# Editing a minibinder against an HxlR-type helix-turn-helix protein

The target is an HTH hxlR-type domain-containing protein from Bacteroidota, and the sequence here may cover just one domain. Its binding site spans helices bearing charged side chains, neighboring strands, and a loop with a phenylalanine and two prolines.

Target sequence: MLNKGGCPKTMLSIRDALEALEGRWKLLILFSLSDGPKRFGQLAKAILGITDKTLSAELKRLETNKLIERTVHATFPPTVVYNITEHGRSLEGVLEGLHYWGLAHRQIVIGKGKFHEGEQ

Starting minibinder, 63 residues: SRYDKVENKGHEVERLAKEGGERSKRRIREIIRYFQRFIREHPGAADEAKVYLEWAQEVLAQM

Predicted complex (target, then binder):
Amino acid sequence: MLNKGGCPKTMLSIRDALEALEGRWKLLILFSLSDGPKRFGQLAKAILGITDKTLSAELKRLETNKLIERTVHATFPPTVVYNITEHGRSLEGVLEGLHYWGLAHRQIVIGKGKFHEGEQ
Amino acid sequence: SRYDKVENKGHEVERLAKEGGERSKRRIREIIRYFQRFIREHPGAADEAKVYLEWAQEVLAQM
């Protein structure tokens, strides 16, 4: 991938992915939905620190990009749920990559220097 | 969660609809006013609460 850094089509595709996934919340919402459909209140509880306003906006963006779907079940009373789509599930490898890269990145910034400094 | 309270009120409307009568209708009208206030005060969760509001209004109209 990076050895093709001069390719305009590669940059465009990376830009498209960044636009669909921008911000701190979209991938966390997808992660929360990976184990099953959830109602709005369940998502708000699962994602610590997110406001209702932000959650609603992020859900609309994710739905627009076909990464989730919103379903109103005709129960009595009705039940509104959000579920990850197959397109959204195709991000599993990306999420996993981000997780392991984030762990390694944290060790480079915080943990690696501590081992050498611990000689003091 | 504040949205859990919306869901609980939806289940109350279900129970009241099965009971019927003027006391139940009056309570459903109170719950409808609660949904309307919730939507006004919590626009972030309004789309979900509107589903309950519209449903409760239909329930009352058929009683």

All structures and binding effects described here are predicted by computer rather than measured in a laboratory. Each candidate is made from the baseline, the best design so far, and compared with it. Edited positions always belong to the binder.

## R to Y at position 2, W to I at position 55

Binder R2 forms a salt bridge with target D52, while W55 lies against the target's F76, P77 and P78 loop. What happens when both change?

Prediction: A large loss of binding. No reliable bound structure emerges. Giving up either the charge pair or the broad ring could be responsible.

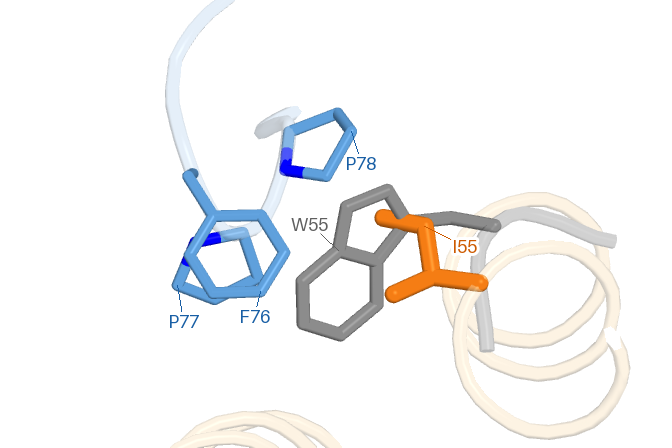
W to I at position 55 beside target F76, P77 and P78, with the old side chain gray, the new one orange and target residues blue. Throughout, dashed lines are the polar contacts of just the one model drawn; the text goes by what most predictions agree on, which may be fewer bonds.

## V to I at position 51

Binder V51 nestles against target P78 and V80. What does one more carbon do?

Prediction: Binding is essentially unchanged. Isoleucine keeps the contact with P78 but not V80. A similar branched side chain seems tolerable, and the baseline keeps valine.

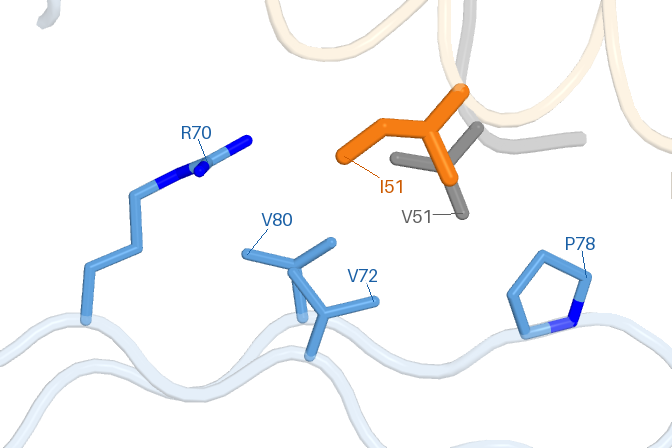
V to I at position 51, with target R70, V72, P78 and V80.

## E to Q at position 7, G to R at position 44

Binder E7 pairs with target R39, and the backbone of G44, in a binder loop, hydrogen-bonds to target S56. How does a more positive pair fare?

Prediction: Binding stays about level, so neither edit is kept. Q7 touches R39 without the salt bridge, and R44 retains the backbone bond while reaching target K53. Binder Y3 and A45 gain contacts with target D52, but binder D47 and E48 lose some of theirs. These shifts may cancel.

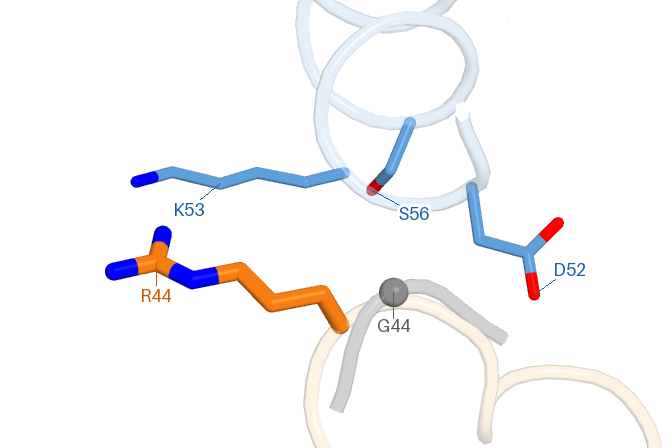
G to R at position 44, with target D52, K53 and S56.

## S to Y at position 1, V to Y at position 51

Binder S1 only grazes target G41 and K45, whereas V51, on helix 3, sits against target P78 and V80. What comes of tyrosine at both positions?

Prediction: The pair is expected to diminish binding sharply. The binder cannot be placed with confidence. Crowding at position 51 is plausible, though neither edit is tested alone.

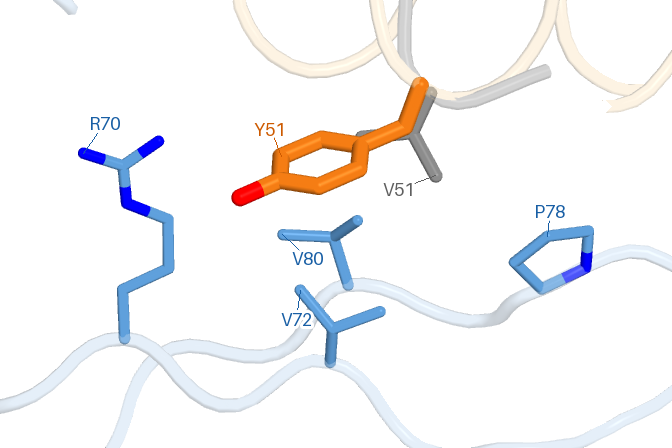
V to Y at position 51, with target R70, V72, P78 and V80.

## E to D at position 14

On binder helix 1, E14 leans against target F76 and P77. Does the length of this acid matter?

Prediction: No appreciable change, and the baseline stands. Aspartate keeps the charge and touches only F76, suggesting that reaching P77 from here adds little.

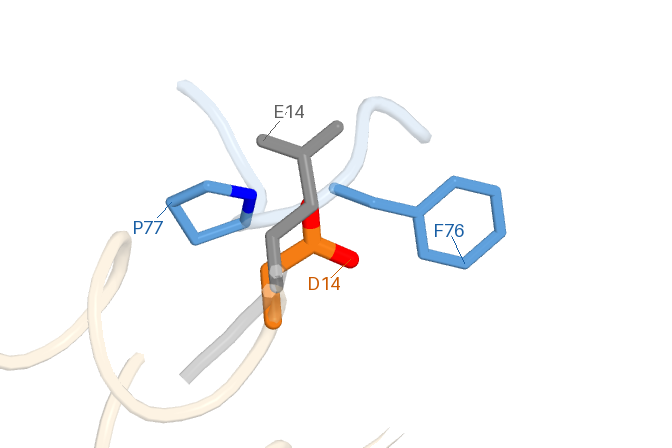
E to D at position 14, with target F76 and P77.

## E to W at position 7, W to V at position 55

Binder E7 makes a salt bridge to target R39, and W55 covers the target's proline loop. What if the tryptophan moves from one position to the other?

Prediction: A loss of binding, with no dependable structure to inspect. Valine probably covers less of the loop, but removing the charge pair may also contribute.

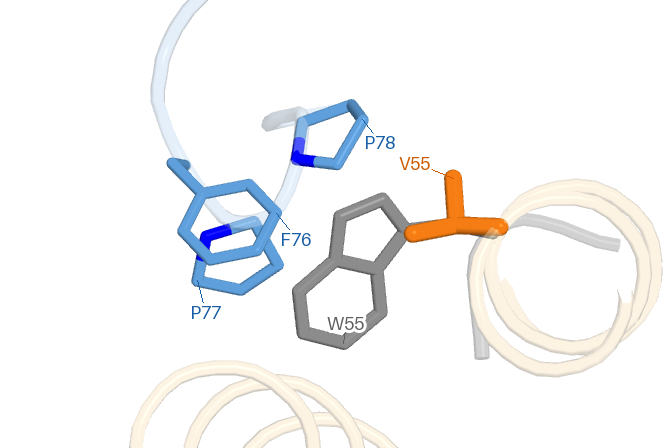
W to V at position 55, with target F76, P77 and P78.

## E to R at position 48

Binder E48, on helix 3, touches target F40 and V80 and hydrogen-bonds to target Y82. What does reversing its charge do?

Prediction: The edit is predicted to diminish binding. The new contacts are too uncertain to read, but a long, positive side chain may sit poorly near target R70.

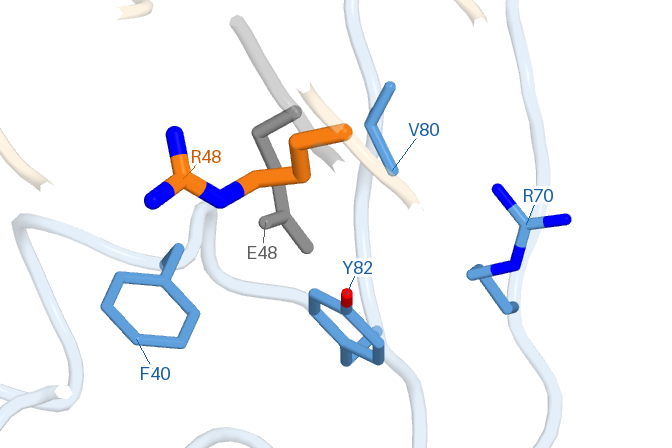
E to R at position 48, with target F40, R70, V80 and Y82.

## G to H at position 44, E to Q at position 48

Binder G44 bonds through its backbone to target S56, while E48 meets target F40, V80 and Y82. How do a histidine ring and a neutral amide compare?

Prediction: A large predicted gain, making this candidate the baseline. H44 rests against target D52 and K53. Q48 still touches V80 and now hydrogen-bonds to the backbone of target P78 and V80. Elsewhere, binder Y3 gains contact with target A44 and a hydrogen bond to D52, while binder D47 loses its salt bridge to target K60.

Unlike glutamate, glutamine can both donate and accept hydrogen bonds, which probably suits exposed backbone. Because the edits arrive together, their shares of the gain are unknown.

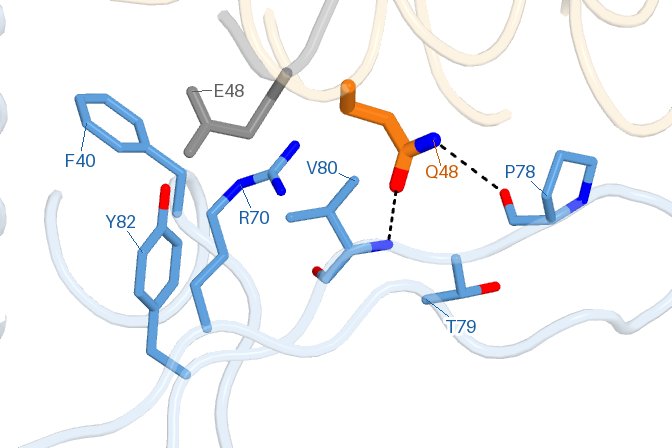
E to Q at position 48, with target F40, R70, P78, T79, V80 and Y82.

## Q to N at position 48

Binder Q48 now bonds to the target backbone at P78 and V80. What happens when its amide sits on a shorter stalk?

Prediction: A loss of binding. N48 still touches V80 but bonds to target R70 and Y82 instead. Contacts shift elsewhere too, and binder R2 trades its salt bridge with target D52 for a backbone hydrogen bond. Glutamine's extra carbon seems necessary to reach the target backbone.

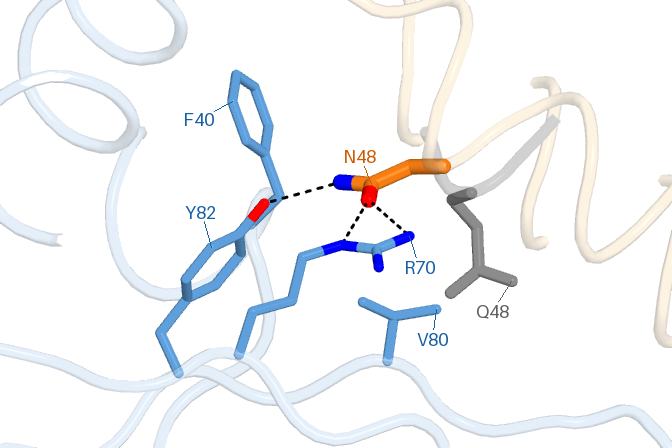
Q to N at position 48, with the old binder laid onto the new pose beside target F40, R70, V80 and Y82.

## V to Y at position 59

Near the end of binder helix 3, V59 touches target F76. How does an aromatic neighbor suit that ring?

Prediction: Tyrosine is expected to diminish binding. It makes no lasting contact with the target, perhaps because it cannot tuck in where valine does.

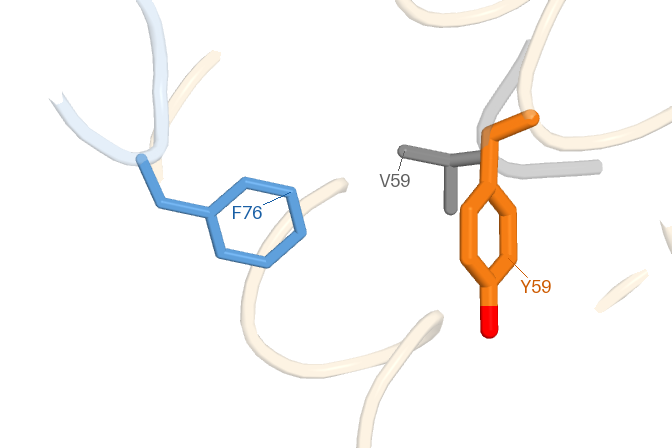
V to Y at position 59, with target F76.

## D to E at position 47, V to M at position 51

In this baseline, binder D47 forms a salt bridge with target R70 and a hydrogen bond with Y82. Binder V51 fits among target V72, P78 and V80. What does lengthening both do?

Prediction: A large predicted loss. Both new residues keep the old partners, and E47 also touches V80. However, binder Q48 no longer rests on V80, and binder A17 loses target F76. The added length may nudge neighboring contacts apart.

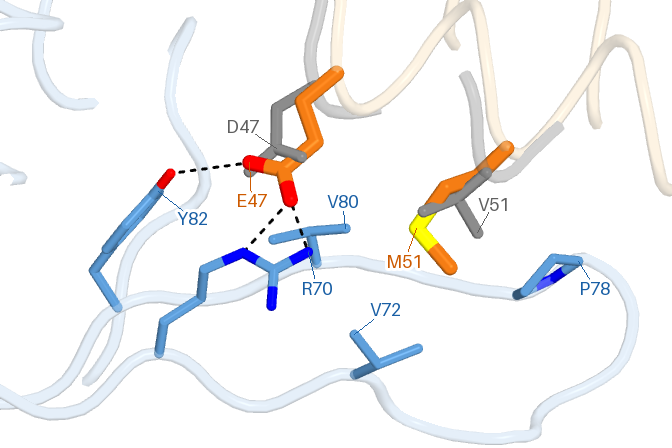
D to E at position 47 and V to M at position 51, with target R70, V72, P78, V80 and Y82.

## E to K at position 30

Binder E30, on helix 2, has no consistent partner on the target. Does its charge matter?

Prediction: Binding holds about steady, and the edit is not kept. Lysine finds no partner either, as expected for a position away from the interface.

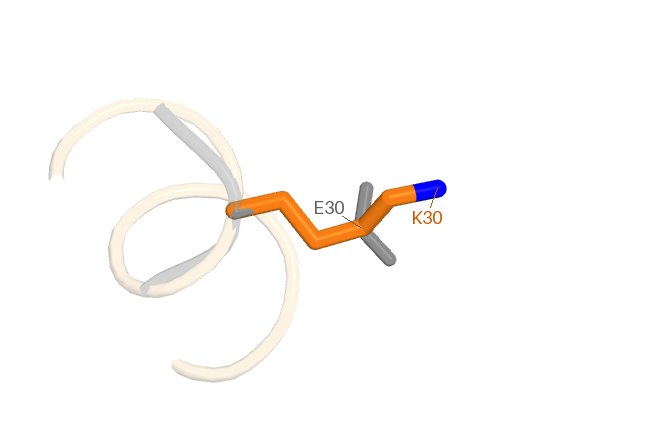
E to K at position 30, with no target residue near enough to draw.

## V to M at position 51, Y to F at position 52

Binder V51 contacts target V72, P78 and V80, and Y52 lies along target P77 and P78. What follows from lengthening the first and removing the second's hydroxyl?

Prediction: The edits are predicted to diminish binding greatly. F52 keeps both prolines, but M51 loses V80. Once more, binder A17 parts from target F76 and Q48 loses its packing against V80. Methionine is the common suspect in these shifts, though it is never tested alone.

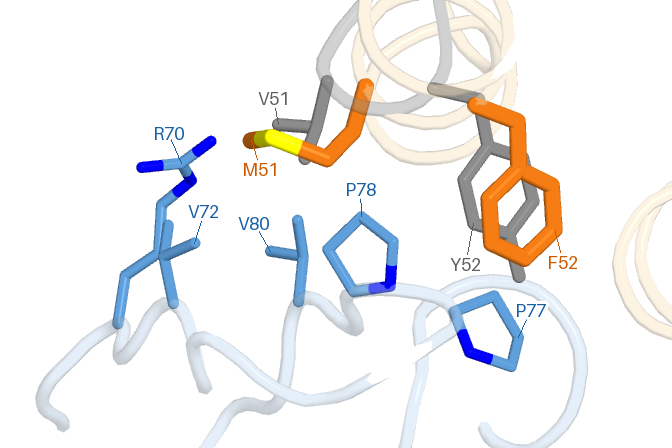
V to M at position 51 and Y to F at position 52, with target R70, V72, P77, P78 and V80.

## Q to W at position 48, W to F at position 55

Binder Q48 bonds to the target backbone, and W55 spans target F76, P77 and P78. How does adding one ring and shrinking another play out?

Prediction: A steep predicted loss. F55 keeps the loop contacts, while W48 touches target V80 without the backbone bonds. Some contacts appear elsewhere, but binder Y3 loses target G41, A44 and its hydrogen bond to D52. Bulk at position 48 may shift the binder, although the smaller ring at 55 could also cost something.

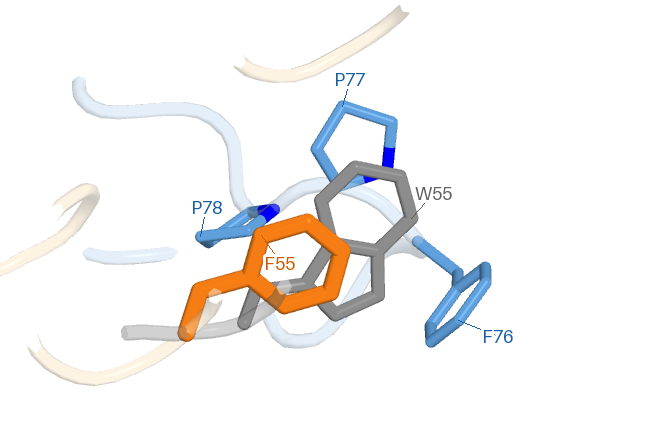
W to F at position 55, with target F76, P77 and P78.

## H to R at position 44

Binder H44 rests against target D52 and K53. What does arginine do in its place?

Prediction: A large loss of binding. R44 touches only K53, and binder Y3 loses its packing against D52. A compact, mostly neutral ring probably fits beside that lysine better than a long, positive chain. Arginine's earlier, neutral showing is against glycine and alongside another edit.

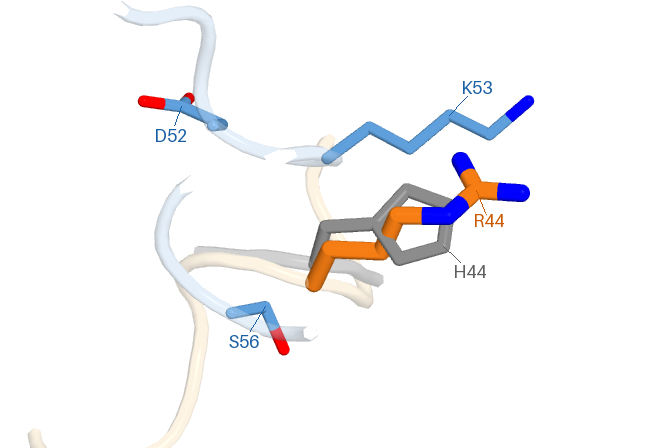
H to R at position 44, with target D52, K53 and S56.

## Q to S at position 48, V to R at position 59

Binder Q48 engages target P78 and V80, while V59 meets target F76. How do serine and arginine fare here?

Prediction: They are expected to diminish binding severely. S48 only brushes V80, and R59 has no stable partner. Binder E14, A17 and V51 also shed contacts. Serine is probably too short and arginine poorly matched to a nonpolar spot, but their effects cannot be separated.

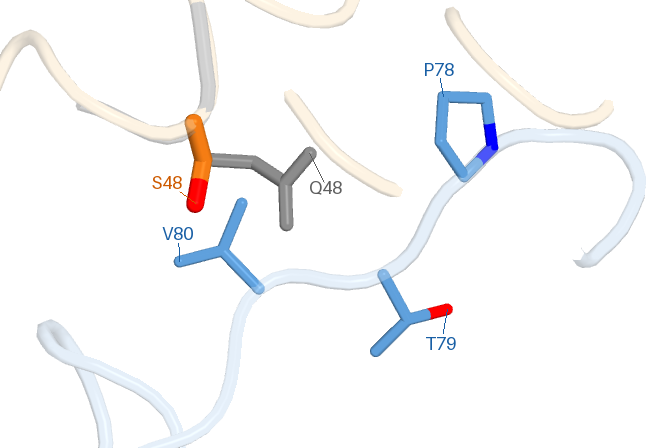
Q to S at position 48, with target P78, T79 and V80.

## D to Y at position 47, Y to W at position 52

Binder D47 makes polar links to target R70 and Y82, and Y52 lines target P77 and P78. What does more aromatic surface bring?

Prediction: A large predicted loss. Y47 lies against target R70 and V80 without the salt bridge or hydrogen bond. W52 keeps both prolines and bonds to the backbone of P78. The missing acid is a plausible cause, though bulk at either position may matter.

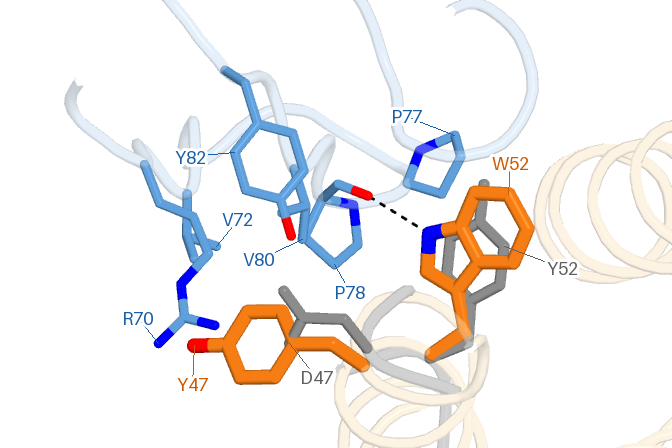
D to Y at position 47 and Y to W at position 52, with target R70, V72, P77, P78, V80 and Y82.

## E to A at position 14

Binder E14 sits against target F76 and P77. What happens when it is trimmed to a methyl group?

Prediction: The edit is predicted to boost binding and joins the baseline. A14 touches only F76. Aspartate does the same in the starting design without a gain, so contacts alone do not explain this. Alanine may help by removing a charge beside a nonpolar ring and by favoring the helix.

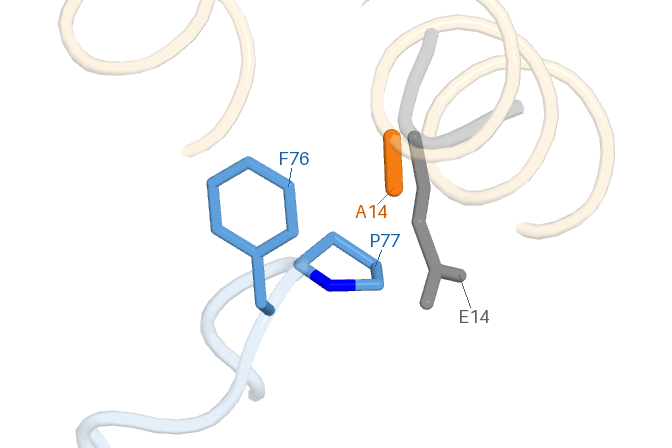
E to A at position 14, with target F76 and P77.

## The final design

The best design overall carries E to A at position 14, G to H at position 44 and E to Q at position 48. Its interface is modelled with confidence, and it shows a large predicted gain over the start.

Final sequence: SRYDKVENKGHEVARLAKEGGERSKRRIREIIRYFQRFIREHPHAADQAKVYLEWAQEVLAQM

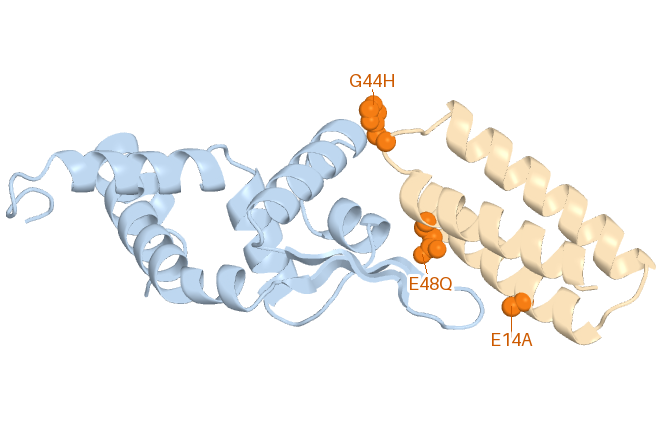
The whole final complex, with the target pale blue, the binder pale orange and side chains that differ from the start as orange spheres.

## What this target wants from a binder

Along the target's strands, the predictions favor a precise fit from binder helix 3. Position 48 does best with glutamine, whose amide reaches the backbone of target P78 and V80. Position 47 suits aspartate, paired with target R70 and Y82, and position 51 suits a compact branched residue such as valine or isoleucine.

Around the target's F76, P77 and P78 loop, they favor aromatic rings at binder positions 52 and 55, flanked by small nonpolar residues, alanine at 14 and valine at 59. The case for D47, Y52 and W55 rests on contacts and paired edits, so it is less certain.

At the target's helices, the predictions prefer histidine at binder position 44, beside target D52 and K53. Binder Y3 packs nearby, while R2, D4 and E7 form salt bridges with target D52, K45 and R39, respectively.

They argue against arginine in place of H44, a shorter, bulkier or positive residue at 48, and long or large side chains at 51 and 59.